# Side-chain edits in a nanobody designed against a helix-turn-helix regulator

Target, a helix-turn-helix transcriptional regulator from Microbacterium: MRRAIAHIEAHAKEPLTLEDIAVASGISSRGLQHAFRRALDTTPMEYLRLVRVVGAHEALRAGVPVSVAEVARRWGFSSASRFARYHRDHYGRNPAQVARMF

Starting nanobody (VHH), numbered sequentially along the chain: EVQLQASGGGLVQAGGSLRLSCAASGRTSENSITAWFRQAPGKEREFVTAIMWILSDTSYTDSVKGRFTISRDNAKNTVYLEMNSLKPEDTAVYYCATYRSLTLRGAVREDSYDYWGQGTQVTVSS

Structure prediction before any mutation:
């Protein structure tokens, strides 16, 4: 479980599959899913998305000199609009609101 | 089951600082959110700030941004609220509360929270 979390957090900006995480953790994909459900009431891939949303949010808050779309891309989102949806679902605000607030 | 103990309130002059503590006992989980709410005399209780126990992600109401800092000490199972540049309008009873979630969206609503601490009074004089 801890190895899976650490691997997700270290590699969140890169393409990362359920199998990649399971291999790095030394357990099966099914065992990994069960461990995340039990400990965090989520899935490994949902946790990866959370790490990406939080990381991108922190970059916007810090005032990086790049667009919201570029920040989303750097944090592994294939679409700026999908990133905006997840950010709003988590923080209750659009990414542009966060960038302007700093 | 979680029990919360809030402490650290007091009387302070405007511009001063206070640090509140919310100590958790019982079984807590890493997918928990802990928040501070406050209730001023004659007003409804309002959200102040929240922190996720995993990732340490935070949320603040606009009126306290830049003045208040929420933090967590994993070893002590305790959440802190550092309040700086205090104003008379910060005078209130401060409550800590917790519930299980991996999203901050629900953190502003009182009805999201399963466990509540006793309040601690903060009074800011001019």
């Amino acid at each position: 479980m801890r190895r899976a979390i650490a691997h997700i957090e270290a590699h969140a900006k890169e393409p990362l599959t359920l199998e990649d995480i399971a291999v790095a953790s030394g357990i099966s994909s099914r065992g990994l899913q069960h461990a995340f459900r039990r400990a965090l009431d989520t899935t490994p891939m949902e946790y990866l998305r959370l790490v990406r949303v939080v990381g991108a949010h922190e970059a916007l808050r810090a005032g990086v000199p790049v667009s919201v779309a570029e920040v989303a891309r750097r944090w592994g989102f294939s679409s700026a609009s999908r990133f905006a949806r997840y950010h709003r679902d988590h923080y209750g605000r659009n990414p542009a609101q966060v960038a302007r607030m700093f | 089951e979680v029990q919360l103990q809030a402490s650290g309130g007091g009387l302070v002059q405007a511009g001063g600082s206070l640090r509140l503590s919310c100590a958790a006992s019982g079984r807590t989980s890493e997918n928990s959110i802990t928040a501070w709410f406050r209730q001023a005399p004659g007003k409804e209780r309002e959200f102040v700030t929240a922190i996720m126990w995993i990732l340490s992600d935070t949320s603040y109401t606009d009126s306290v941004k830049g003045r208040f800092t929420i933090s967590r000490d994993n070893a002590k199972n305790t959440v802190y609220l550092e309040m700086n540049s205090l104003k008379p309008e910060d005078t209130a009873v401060y409550y800590c509360a917790t519930y299980r979630s991996l999203t901050l969206r629900g953190a502003v609503r009182e009805d999201s929270y399963d466990y509540w601490g006793q309040g601690t009074q903060v009074t800011v004089s001019s």

All structures and binding effects described here were computed, and however plausible, none was measured.

## 1. R100S

Arg100, in the nanobody's CDR3, only grazed the target's Ala39 and Asp41. The serine variant was a poorer predicted binder than the starting design, which remained the reference, the best design so far. Ser100 made no lasting contact, and a salt bridge from framework Asp62 to target Arg93 disappeared. The arginine may have offered useful positive charge near Asp41.

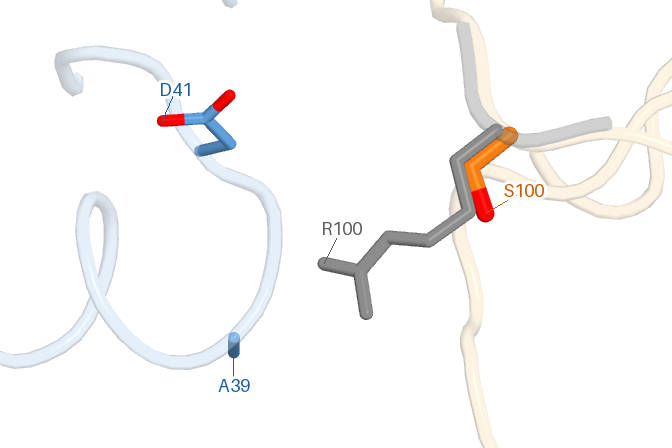
R100S beside Ala39 and Asp41, with the old side chain in gray, the new one in orange and target residues in blue. These views use one predicted model apiece and draw its polar contacts as dashes; the text goes by what most predictions agree on, which may be fewer bonds.

## 2. I54L

Ile54 in CDR2 rested against target Leu40 and Tyr47. With leucine there, predicted affinity fell sharply. Leu54 reached the same partners, but the binder lost its Asp62 salt bridge, Thr103's hydrogen bond to the target's Asp89 backbone and Leu104's contact with target Tyr91. Moving the side-chain branch probably changed how the whole nanobody sat.

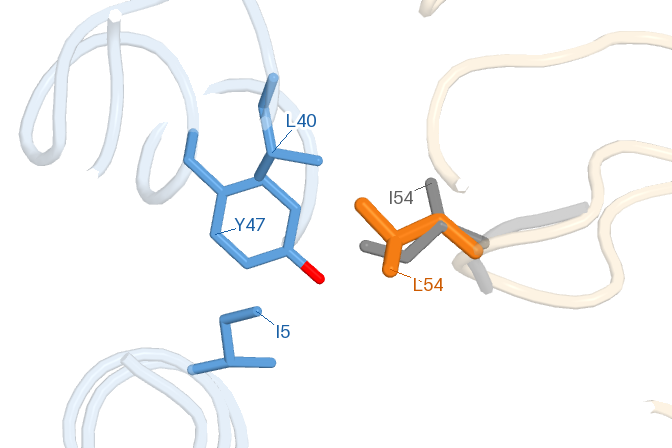
I54L with target Ile5, Leu40 and Tyr47.

## 3. I54V, T103R and L104A

Besides shortening Ile54, this variant replaced two CDR3 residues. Thr103 had hydrogen-bonded to target His90 and the Asp89 backbone, while Leu104 had lain against His90 and Tyr91 and paired its backbone with that of His90. The variant underperformed badly in silico and could not be placed reliably on the target. Trimming two hydrophobic contacts while adding a long, charged side chain may have been too disruptive, though no single edit could be blamed.

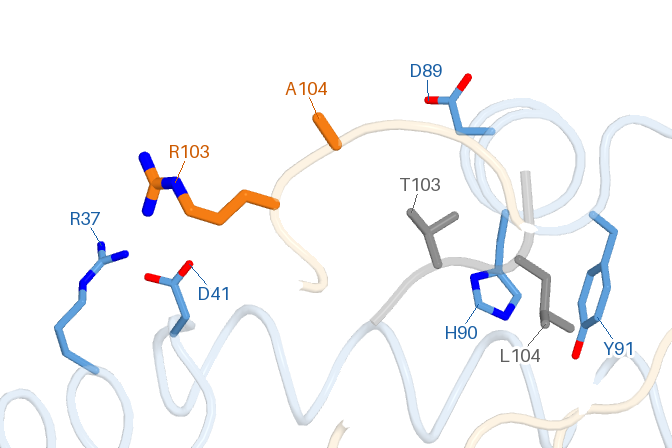
T103R and L104A laid onto the reference pose, near target Asp89, His90 and Tyr91.

## 4. L102F

Leu102 in CDR3 contacted target Thr42 and Leu50. Phenylalanine made the design far inferior by the score. The ring kept both partners and added Leu40 and Tyr47, so lost contacts did not explain the result. It may have crowded a surface already occupied by the binder's Ile54.

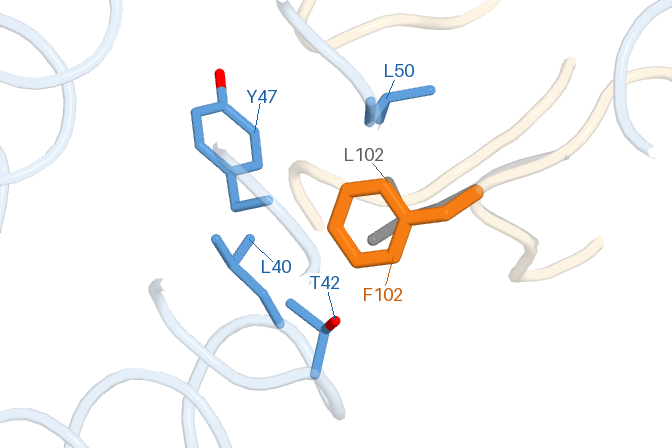
L102F among target Leu40, Thr42, Tyr47 and Leu50.

## 5. L102R

The same leucine, lying on target Thr42 and Leu50, was changed to arginine. Predicted affinity fell. Arg102 hydrogen-bonded to the target's Asp41 backbone but gave up both leucine contacts, and the binder's Asn31, Asp62 and Thr103 each lost an interaction. One polar bond apparently could not replace the nonpolar fit.

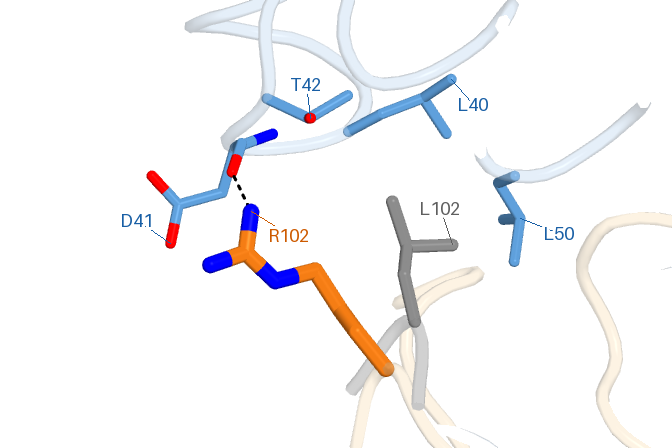
L102R with target Leu40, Asp41, Thr42 and Leu50.

## 6. I54F, L55Y and T103R

Aromatic rings replaced Ile54, which touched target Leu40 and Tyr47, and its CDR2 neighbor Leu55, which touched Leu50 and Val51. Arginine replaced the hydrogen-bonding Thr103. The result was a much poorer predicted binder, with no dependable binding pose. Excess bulk was a plausible cause, but the three effects could not be separated.

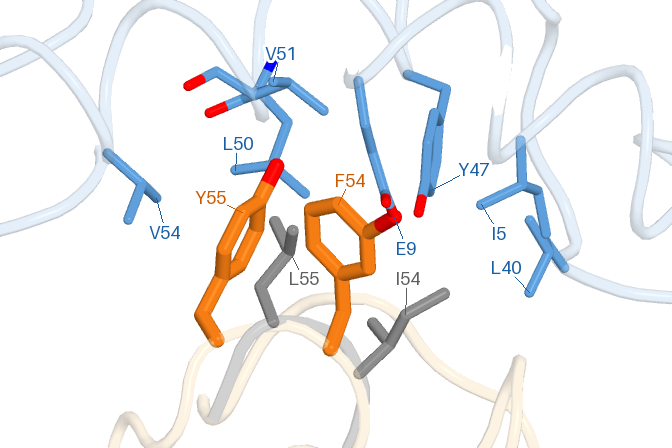
L55Y and I54F near target Leu40, Tyr47, Leu50 and Val51.

## 7. L102S

Serine, small and polar, took the place of Leu102 against target Thr42 and Leu50. This variant fell far short of the reference in silico, and its position on the target became uncertain. Together with the phenylalanine and arginine results, this suggested that the site needed a nonpolar side chain of about leucine's size and shape.

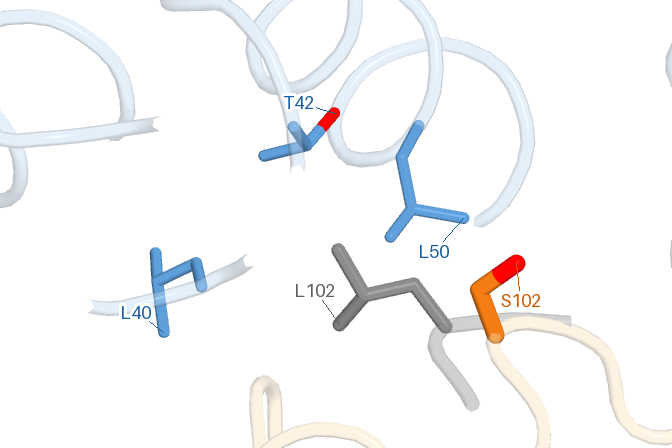
L102S beside target Leu40, Thr42 and Leu50.

## 8. G106E

Gly106 in CDR3 had no persistent contact with the target. Predicted affinity rose with glutamate, and this variant became the reference. Glu106 made no stable contact either, and neighboring Arg105 lost its salt bridge to target Asp89. The contacts therefore did not account for the gain, although replacing a flexible glycine may have steadied the loop.

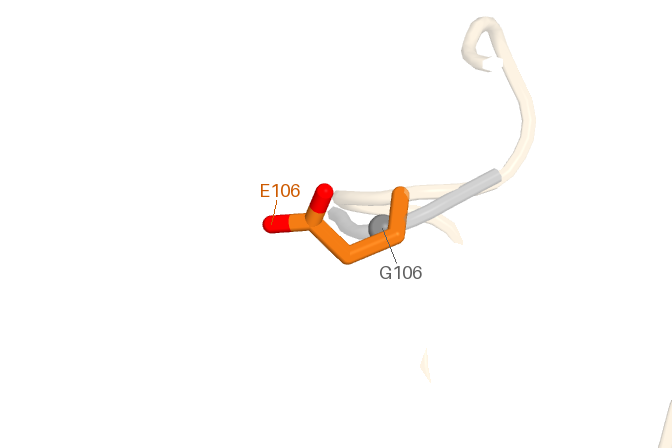
G106E, with no target residue close enough to be drawn.

## 9. N31Q, L102I and T103S

Asn31 in CDR1 touched target Leu40 and hydrogen-bonded to its backbone. Leu102 lay on Thr42 and Leu50, and Thr103 bonded to the backbones of Asp89 and His90. Conservative edits at all three positions produced a far poorer predicted binder that lacked a credible pose. Altered reach at 31 or branching at 102 may have spoiled a close fit, but neither was tested alone.

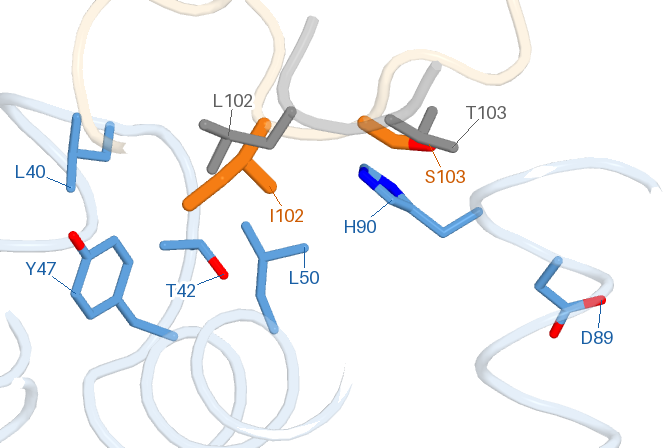
L102I and T103S near target Thr42, Leu50, Asp89 and His90.

## 10. D57S, T103S and D114S

Asp57 in CDR2 touched target Val54 and Tyr91 and hydrogen-bonded to His90 and Tyr91, with its negative charge near Glu58. Thr103 bonded to the target backbone, while Asp114 in CDR3 had no regular partner. With serine at all three, the variant outperformed the reference in silico and replaced it.

Ser57 kept both hydrogen bonds and the Val54 contact, Ser103 kept the bond to Asp89, and Ser114 stayed free. Binder Met52 also gained a contact with target Leu50. Relief of repulsion from Glu58 was a reasonable explanation, although the credit belonged to the three edits together.

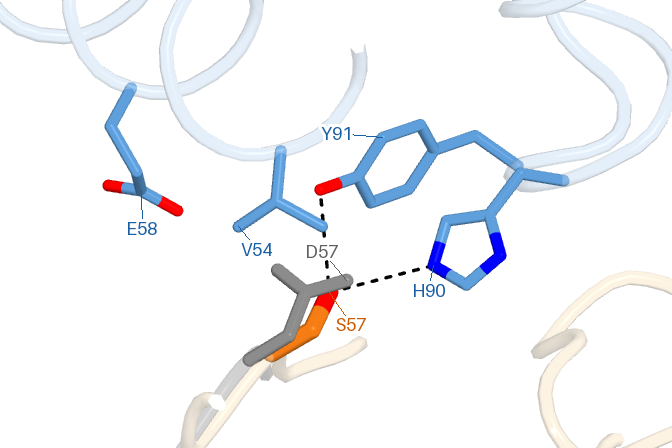
D57S with target Val54, Glu58, His90 and Tyr91.

## 11. S29A, L104M and R105K

Ser29 in CDR1 brushed target Ala39. In CDR3, Leu104 lay on His90 and Tyr91, and both it and Arg105 made backbone hydrogen bonds with His90. The variant was inferior by the score. Those bonds survived, Lys105 touched Asp89 and binder Thr58 bonded to target Arg61. However, Ala29 had no partner, Met104 no longer reached Tyr91 and Met52 left Leu50. Weaker hydrophobic packing may have outweighed the additions.

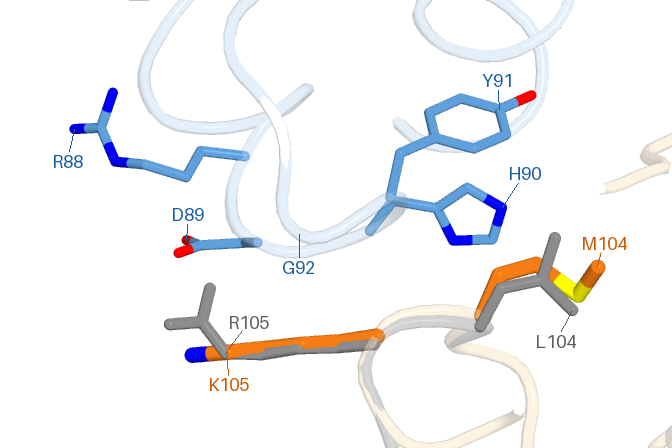
R105K and L104M beside target Asp89, His90 and Tyr91.

## 12. I54T, L55W and S57G

All three edits lay in CDR2. Ile54 contacted target Leu40 and Tyr47, Leu55 now contacted Glu9, Tyr47, Leu50 and Val51, and Ser57 bonded to His90 and Tyr91. Predicted affinity fell steeply, and no trustworthy pose emerged. Added polarity at 54, bulk at 55 and the missing hydroxyl at 57 could each have contributed.

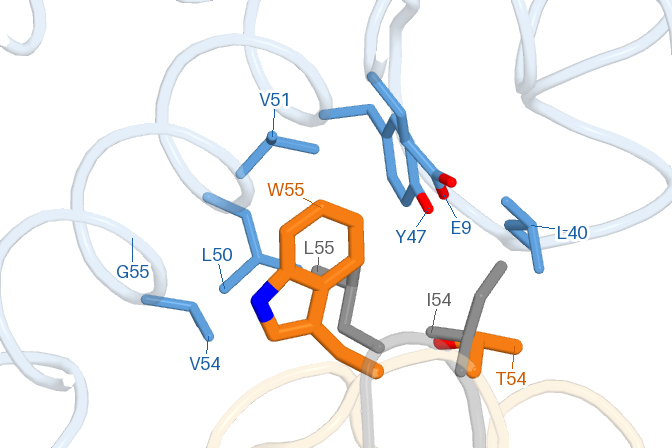
L55W and I54T laid onto the reference pose, near target Leu40, Tyr47, Leu50 and Val51.

## 13. L104F

Leu104, seated against target His90 and Tyr91, became phenylalanine. The variant underperformed in silico. Phe104 preserved both contacts and the backbone bond, but binder Met52 lost touch with target Leu50 and His90. The larger ring may have disturbed the packing around it.

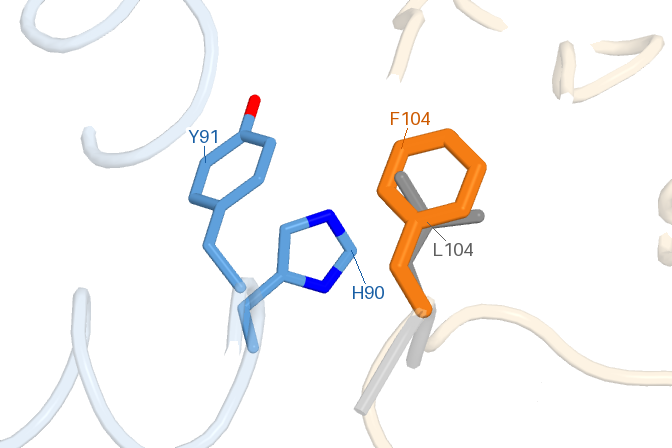
L104F against target His90 and Tyr91.

## 14. L104I

Isoleucine was tried at the same site on target His90 and Tyr91, changing shape but not size. It too gave a poorer predicted binder. Ile104 retained leucine's interactions and Arg105 gained a contact with target Gly92, while Met52 again left Leu50. Side-chain shape thus seemed to matter here as well as volume.

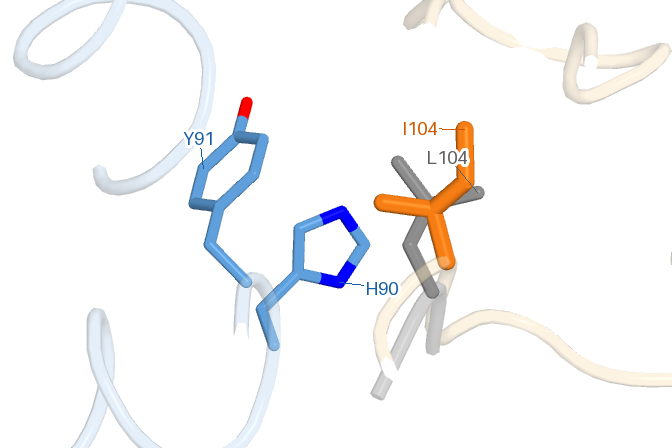
L104I against target His90 and Tyr91.

## 15. I54P, T58S and S103L

Ile54 lay on target Leu40 and Tyr47, Thr58 in CDR2 skimmed Tyr91, and Ser103 bonded to the Asp89 backbone. The variant was far inferior by the score. Pro54 kept only Leu40, Ser58 remained marginal, and Leu103 traded the hydrogen bond for contact with His90. Binder Leu55 shifted from target Glu9 to Val54, and Ser57 lost its bond to His90. Proline may have reshaped CDR2, though the loss at 103 could also have mattered.

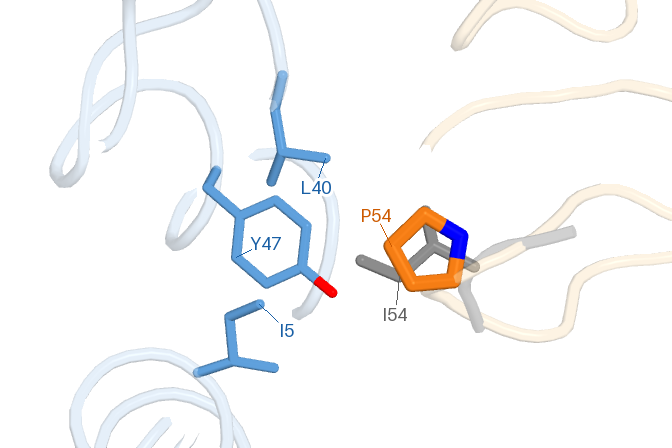
I54P with target Ile5, Leu40 and Tyr47.

## 16. L55I

Leu55, in contact with target Glu9, Tyr47, Leu50 and Val51, was exchanged for its isomer. Predicted affinity was essentially unchanged, and the reference was kept. Ile55 held Leu50 and Val51 and reached Val54 instead of the other two, while binder Glu30 formed a salt bridge with target Arg2. This hydrophobic patch appeared to accept either branching pattern.

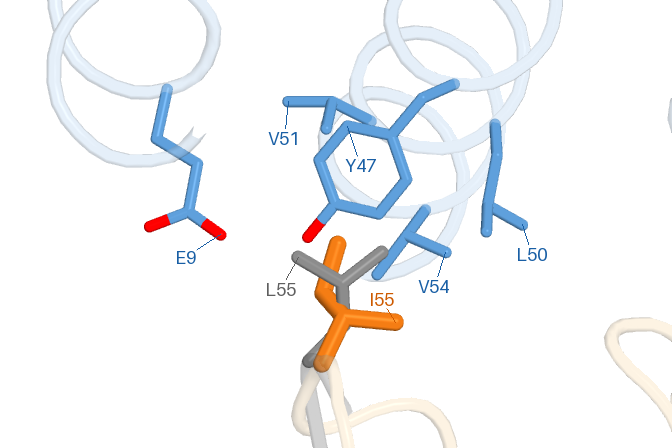
L55I among target Glu9, Tyr47, Leu50, Val51 and Val54.

## 17. M52L

Met52 in CDR2 lay against target Leu50 and His90. The leucine variant was superior by the score and became the reference. Leu52 touched those residues only lightly, so added contact was not the explanation. A shorter, less flexible side chain may have let the surrounding loops settle more favorably.

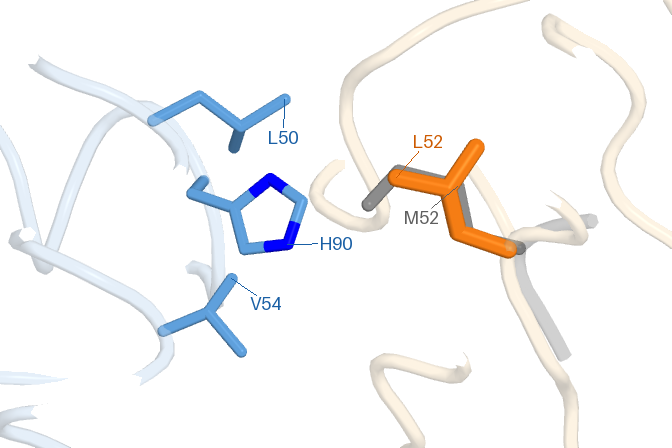
M52L near target Leu50, Val54 and His90.

## 18. L102F, S103N and R105N

In CDR3, Leu102 touched target Thr42 and Leu50, Ser103 bonded to the Asp89 backbone, and Arg105 once again formed a salt bridge with Asp89. Editing all three made predicted affinity fall heavily. Phe102 added a contact with Leu40, Asn103 bonded to His90 instead, and Asn105 swapped the salt bridge for a hydrogen bond to the Asp89 backbone. L102F alone had already caused a large predicted loss, so the asparagines' effects remained unclear.

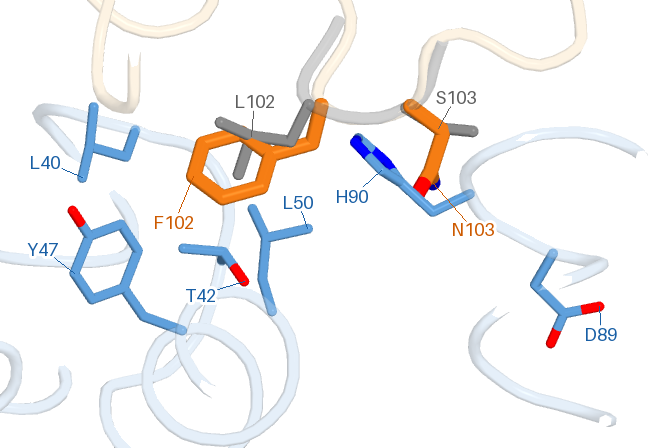
L102F and S103N near target Leu40, Thr42, Leu50, Asp89 and His90.

## 19. L104Y

Tyrosine replaced Leu104 on target His90 and Tyr91. The variant underperformed by a wide margin in silico. Tyr104 kept leucine's interactions, and binder Leu52 and Ser103 each gained one. In CDR2, however, Ile54 left target Leu40, Leu55 left Tyr47 and Ser57 lost its bond to His90. As with phenylalanine, the ring seemed to be accommodated at CDR2's expense.

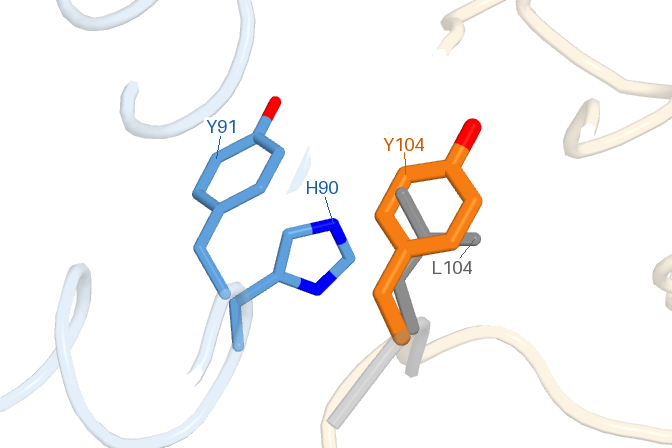
L104Y against target His90 and Tyr91.

## The final design and the target's preferences

Variant 17 was the best overall, carrying M52L, D57S, T103S, G106E and D114S. It was a far better predicted binder than the starting design, with a confidently modelled interface.

Final sequence: EVQLQASGGGLVQAGGSLRLSCAASGRTSENSITAWFRQAPGKEREFVTAILWILSSTSYTDSVKGRFTISRDNAKNTVYLEMNSLKPEDTAVYYCATYRSLSLREAVREDSYSYWGQGTQVTVSS

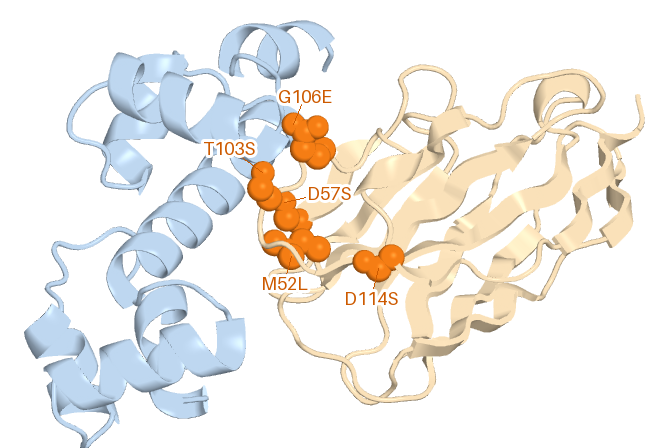
The final complex, with the target in pale blue, the nanobody in pale orange and the side chains that differ from the start as orange spheres.

The predictions favored medium-sized aliphatic side chains on the target's hydrophobic surface: Ile54 on Leu40 and Tyr47, leucine or isoleucine at 55 on Leu50 and Val51, Leu102 on Thr42 and Leu50, and Leu104 on His90 and Tyr91. Shape was critical at 54 and 104, where even isomers lowered predicted affinity. At 52, leucine was preferred to methionine.

The polar interactions of the favored design centered on target Asp89, His90 and Tyr91. Binder residues 102, 104 and 105 bonded to His90 through their backbones, and Arg105 paired with Asp89. Small hydroxyl side chains suited 57 and 103, with 57 uncharged near target Glu58, although those serines were adopted as a group. Asn31 on target Leu40 and Asp62 on Arg93 completed the main contacts, and the predictions also preferred Arg100 and Glu106 at the periphery.

The changes to avoid, by these predictions, were aromatic rings at 102 or 104, polar or charged residues at 102, and departures from isoleucine at 54. Large side chains at 55 or 103 appeared only in combined edits, all with much lower predicted affinity.